# Fitting a nanobody to an anti-sigma factor antagonist

A histidine sits on a helix of our target, directly beside a second one. Its ring can donate a hydrogen bond, accept one, or offer a flat face for packing, so a binder could meet it in several ways. The target is an anti-sigma factor antagonist from an unclassified Streptomyces, and the binder is a nanobody of 116 residues.

Target sequence: MSRSTVDGVDVVSPRGEIDHDTGRLFRAALEATDGWGGGRMVVDLSEVTFMDSTGVNVLVTAHHAALAGGGRLRLAVPRGPVLRVLELVGLDGVIAICPTVEEALAD

Starting nanobody: QVQLQESGGGLVQAGGSLRLSCVASGRTSSLVTHVWFRQAPGKERKFVAAIFGGIAAYAESVKGRFTISRDNAKNTVHLQMNSLKPEDTAVYYCHSSTRGGRYQYWGKGTQVTVSS

Every structure and binding effect described here is computed, not measured. Residues are numbered sequentially along each chain, without an antibody numbering scheme, and CDR1, CDR2 and CDR3 are the nanobody's variable loops. Each trial edits the best design so far and is compared with it.

## The binder's three loops

Problem: In what direction, if any, would A50R in CDR2 move binding to the target?

Solution: Downward, by prediction. A small methyl group gives way to a long, positively charged side chain. Neither the starting design nor the variant settles into a reliable position on the target, so contacts cannot explain the drop. Ala50 stays.

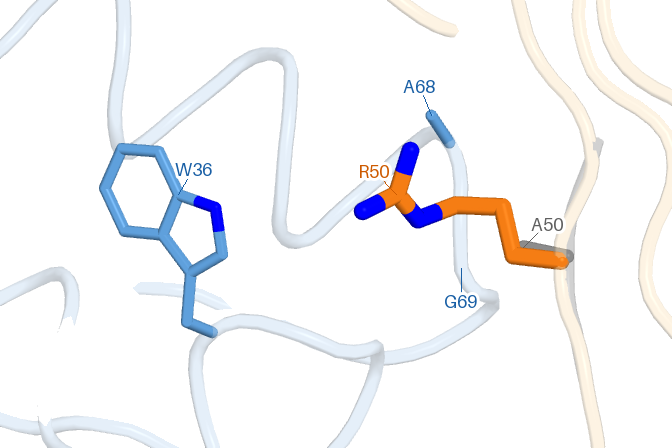
A50R near target Trp36, Ala68 and Gly69, with the old binder laid onto the new pose, the old side chain gray, the new one orange and target residues blue. Each close-up shows one of several predicted models, with close polar atoms joined by dashes; the text follows the consensus of the predictions, so the two can differ.

Problem: Is binding diminished by R102A in CDR3?

Solution: No, predicted binding is about the same. The binder's placement is uncertain with or without this positive charge, and the edit is not kept.

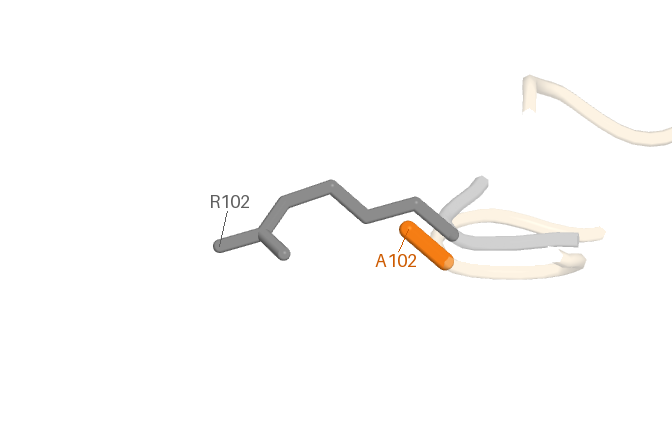
R102A, with no target residue close enough to draw.

Problem: Suppose F52E were present in CDR2. Would the nanobody become a poorer binder?

Solution: Yes, it is predicted to be poorer. Trading an aromatic ring for a carboxylate may remove useful hydrophobic surface, but with no dependable pose that remains a guess. Phe52 stays.

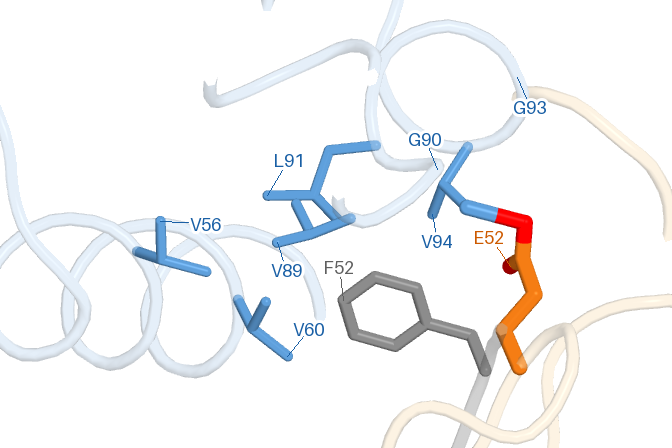
F52E with target Val56, Val60, Val89, Gly90, Leu91, Gly93 and Val94.

Problem: Is V35F in CDR1 likely to make the binder stickier?

Solution: No, it is expected to be less sticky. Phenylalanine needs more room than valine, though neither version docks clearly enough to show whether crowding is the cause. The starting design remains the best design so far.

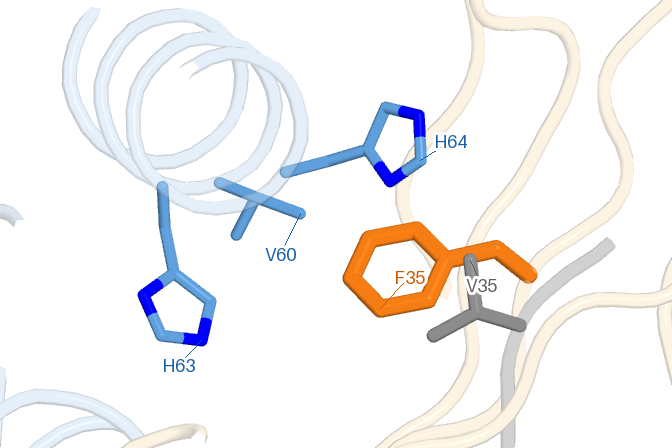
V35F with target Val60, His63 and His64.

## CDR1 and the histidine helix

Problem: Which bin suits S30I/T33E in CDR1: stronger binder, weaker binder, or no change?

Solution: Stronger binder, by a large predicted margin. A well-defined pose appears where there was none. The binder's Glu33 hydrogen-bonds to target His63 and His64 and rests against Val94, while its Ile30 makes no lasting target contact. Glutamate reaches farther than threonine, and its carboxylate is a good acceptor for histidine NH groups. The edits arrive together, however, so they share the credit, and both are carried forward.

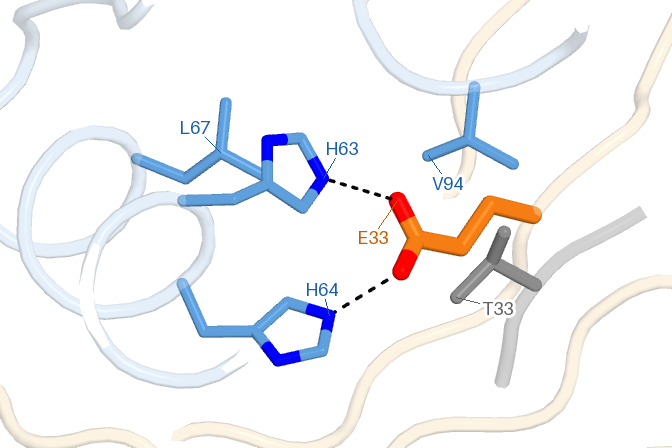
T33E with target His63, His64, Leu67 and Val94.

Problem: Is the E33V variant worth synthesizing if the goal is tighter binding?

Solution: No, it is predicted to bind far worse. Valine still touches target Val94, but its side chain cannot hydrogen-bond to the histidines. The pose shifts: binder Val35 and Phe37 meet target His64 as binder Ala50 leaves it, and binder Phe47 reaches target Thr61. This new packing apparently cannot replace the polar contacts. Glu33 stays, its value now shown by a single edit.

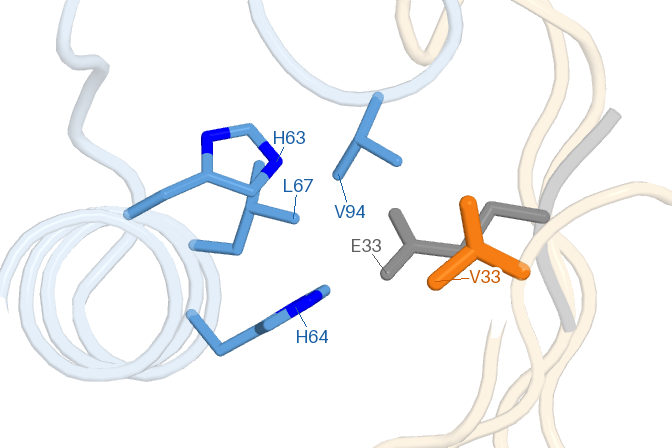
E33V with target His63, His64, Leu67 and Val94.

Problem: Which way, if any, would E33T/G54R, in CDR1 and CDR2, move binding?

Solution: Sharply downward, in the prediction. The binder's Thr33 lies against target His64 and Val94 without the histidine hydrogen bonds, and its Arg54, like the glycine before it, finds no steady partner. The pose shifts much as it does with valine. In addition, binder Phe37 leaves target Leu67, and binder Gly100 loses its backbone hydrogen bond to target Gly93. Threonine is probably too short to stand in for glutamate, though a cost from Arg54 cannot be excluded. Neither edit is kept.

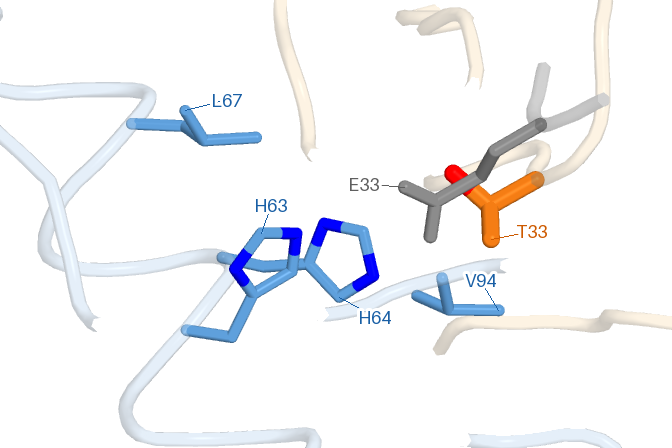
E33T with target His63, His64, Leu67 and Val94.

## Around the target's leucines and valines

Problem: Is binding diminished by Q104E in CDR3?

Solution: No, predicted binding is enhanced. Glutamine and glutamate both only graze target Leu67, so the contacts do not explain the gain. Their shapes are similar, which suggests some effect of the added negative charge. Glu104 is carried forward.

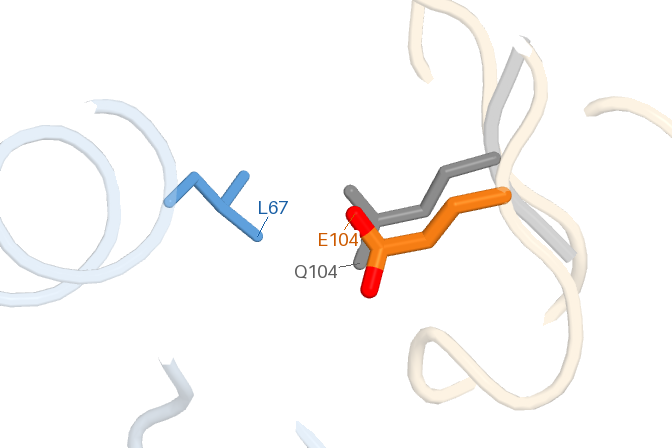
Q104E with target Leu67.

Problem: Suppose CDR2 carried F52W. Would this make a poorer binder?

Solution: No, a better one, as modelled. The binder's Phe52 packs against target Leu91 and Val94. Tryptophan keeps those contacts, extends to Val60 and Gly90, and hydrogen-bonds to the backbone of Val89. Its larger ring system seems to cover this hydrophobic patch more fully, and it brings an NH donor that phenylalanine lacks. Trp52 joins the best design so far.

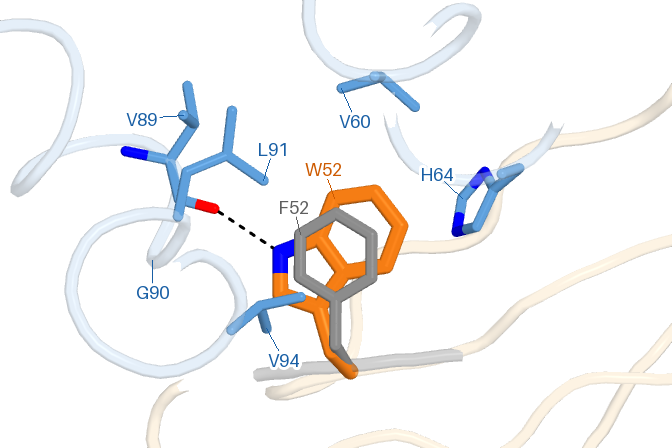
F52W with target Val60, His64, Val89, Gly90, Leu91 and Val94.

## The target's stretch from Val89 to Ala96

Problem: Is R99Y/G100L in CDR3 likely to make the binder stickier?

Solution: No, it is predicted to be less sticky. The binder's Tyr99 touches target Gly93 as arginine does. Its Leu100 keeps the backbone hydrogen bond to Gly93 and adds packing against target Gly93 and Ala96, while its Arg45 stops packing against target Ala68. Added contact need not mean a better design, and this trial alone cannot separate the edits. Both are dropped.

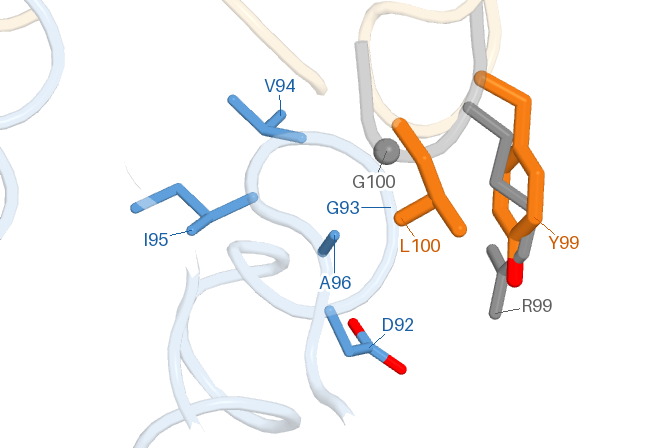
R99Y/G100L with target Asp92, Gly93, Val94, Ile95 and Ala96.

Problem: Where does W52T in CDR2 belong: stronger binder, weaker binder, or no change?

Solution: Weaker binder, and the computed loss is large. With threonine in place of the ring that spans target Val60, Gly90, Leu91 and Val94, the nanobody no longer has a dependable pose. Such a short side chain presumably leaves the patch uncovered, which points to Trp52 as an anchor. It stays.

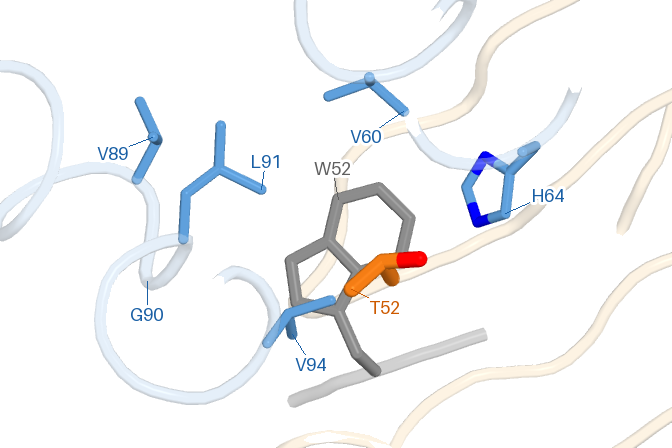
W52T with target Val60, His64, Val89, Gly90, Leu91 and Val94.

Problem: Is R99Y alone worth synthesizing for tighter binding?

Solution: Probably not, since predicted binding looks unchanged. Tyrosine keeps the contact with target Gly93 and adds a hydrogen bond to the backbone of Asp92, while binder Arg45 again loses its packing against target Ala68. The earlier R99Y/G100L penalty therefore probably comes from Leu100, alone or in combination with the tyrosine. Arg99 stays.

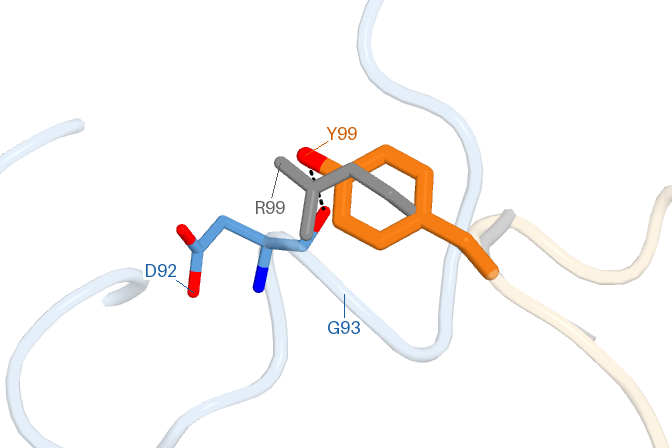
R99Y with target Asp92 and Gly93.

## CDR2 and CDR3 across the site

Problem: In what direction, if any, would I55L/A57P in CDR2 move binding?

Solution: Predicted binding stays put. The binder's Leu55 rests on target Val89 just as isoleucine does. Its Pro57 packs against target Val60, where alanine only brushes Val60 and His64. Elsewhere, binder Val35 gains contact with target His64, and binder His95 with target Leu67. These additions bring no clear benefit, and neither edit is kept.

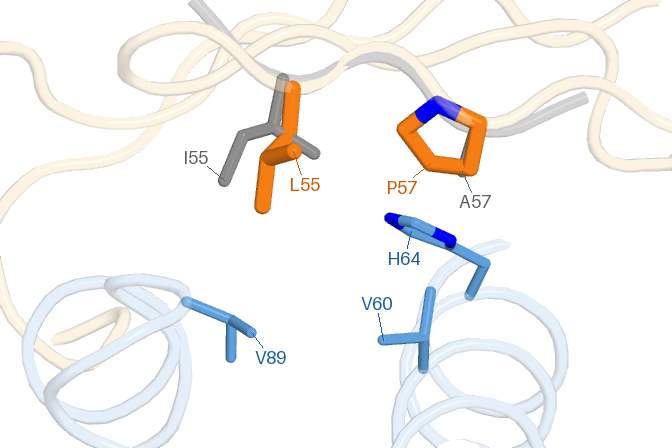
I55L/A57P with target Val60, His64 and Val89.

Problem: Does H95W in CDR3 diminish binding?

Solution: No, modelled binding is about as before. The binder's His95 scarcely reaches target Leu67, whereas tryptophan packs against it, and binder Arg99 gains a salt bridge to target Asp92. Salt bridges often yield little because both charges must give up water, which may apply here. His95 stays.

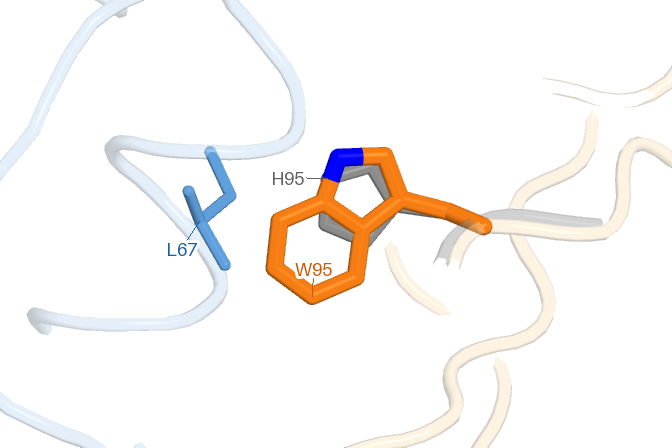
H95W with target Leu67.

Problem: Suppose G100N were present in CDR3. Would the binder be poorer?

Solution: No, it is expected to be about as good. Asparagine preserves the backbone hydrogen bond to target Gly93 and adds contact with Ala96, while binder Arg45 loses its packing against target Ala68. Position 100 evidently does not require glycine, so the trouble with leucine may lie in its particular shape or greasiness. The edit is not kept.

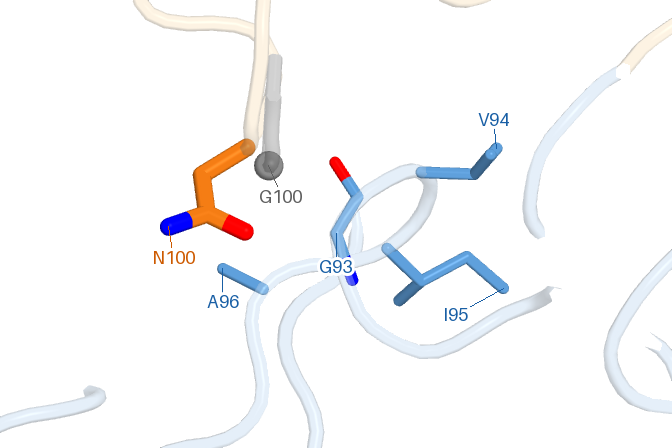
G100N with target Gly93, Val94, Ile95 and Ala96.

Problem: Is H95Y in CDR3 likely to make the binder stickier?

Solution: No, predicted binding is essentially unchanged. Like tryptophan, tyrosine turns a glancing touch on target Leu67 into real packing. Neither ring improves the design, suggesting there is little to gain by covering that leucine from here. The binder keeps His95.

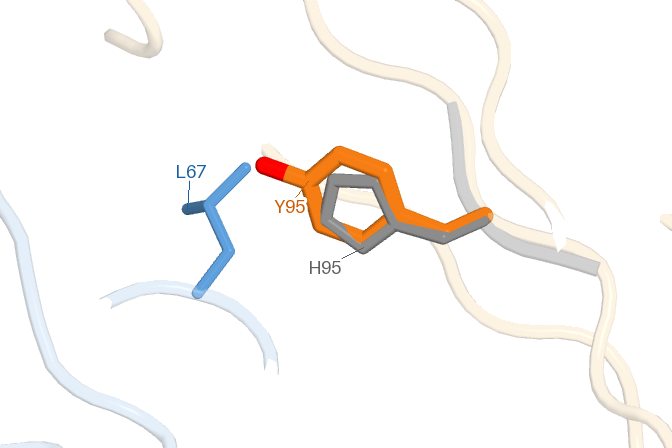
H95Y with target Leu67.

Problem: Does R99K in CDR3 sort as a stronger binder, a weaker binder, or no change?

Solution: No change is predicted. Lysine retains the positive charge and the contact with target Gly93. Packing between binder Arg45 and target Ala68 disappears once more, without evident cost. Arg99 stays.

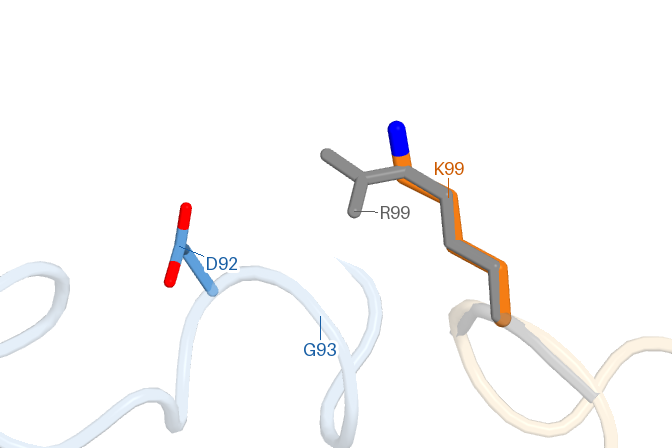
R99K with target Asp92 and Gly93.

Problem: Is A57F in CDR2 worth making for tighter binding?

Solution: Probably not, as computed binding stays about level. Where alanine barely reaches the target, phenylalanine lies against the target's Asn57 and Val60, and binder Val35 gains contact with target His64. There appears to be room for a ring but little reward for it, so the binder keeps Ala57.

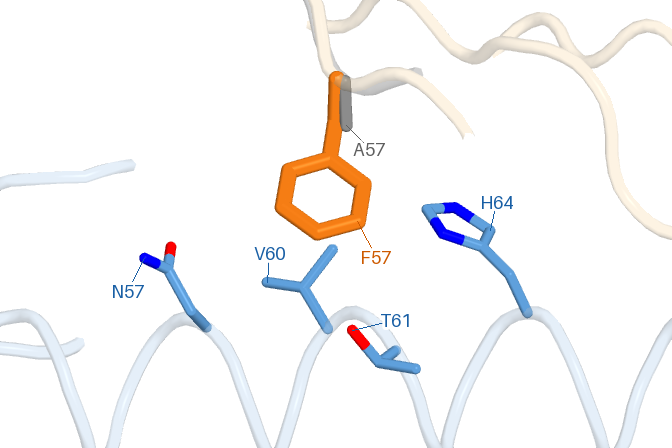
A57F with target Asn57, Val60, Thr61 and His64.

Problem: Which way, if any, would R99I/E104D in CDR3 move binding?

Solution: Neither way, according to the prediction. The binder's Ile99 still packs against target Gly93, and its shorter Asp104 gives up the faint touch on target Leu67 while keeping the negative charge. That fits the idea that charge matters more than contact at position 104, although the paired edits could mask each other. Neither is carried forward.

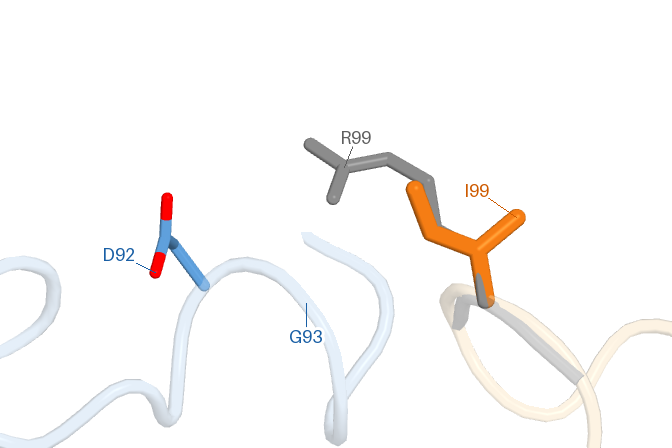
R99I with target Asp92 and Gly93.

## The whole interface

The best design overall carries S30I/T33E/F52W/Q104E. It is predicted to bind far better than the starting nanobody, and its interface is modelled with confidence.

Final nanobody: QVQLQESGGGLVQAGGSLRLSCVASGRTSILVEHVWFRQAPGKERKFVAAIWGGIAAYAESVKGRFTISRDNAKNTVHLQMNSLKPEDTAVYYCHSSTRGGRYEYWGKGTQVTVSS

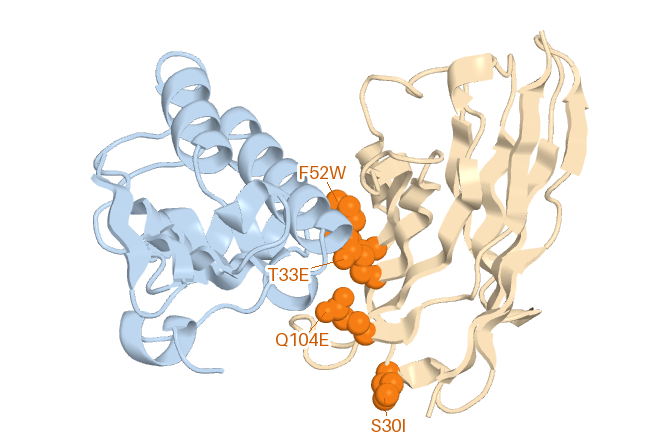
The final complex, with the target pale blue, the binder pale orange and the side chains that differ from the start as orange spheres.

The predictions favor a binder with a polar anchor and an aromatic one. Glutamate at position 33 hydrogen-bonds to target His63 and His64. Tryptophan at position 52 covers target Val60, Gly90, Leu91 and Val94 and bonds to the backbone of Val89. An acidic residue is also favored at binder position 104, for reasons the contacts do not reveal, while Ile30 is never tested alone.

Around the anchors, the binder's Phe37, Arg45, Phe47 and Ala50 line the target helix at His64, Leu67 and Ala68. Binder Ile55 meets target Val89, and binder Arg99 and Gly100 engage target Gly93, the glycine through its backbone. Binder positions 55, 57, 95 and 99 accept other side chains, but extra contacts there bring no predicted gain.

The predictions most strongly disfavor short replacements at the anchors: valine, and probably threonine, at position 33, and threonine at position 52. They also count against leucine at position 100, at least beside Tyr99, and, in the starting design, against Arg50, Glu52 and Phe35.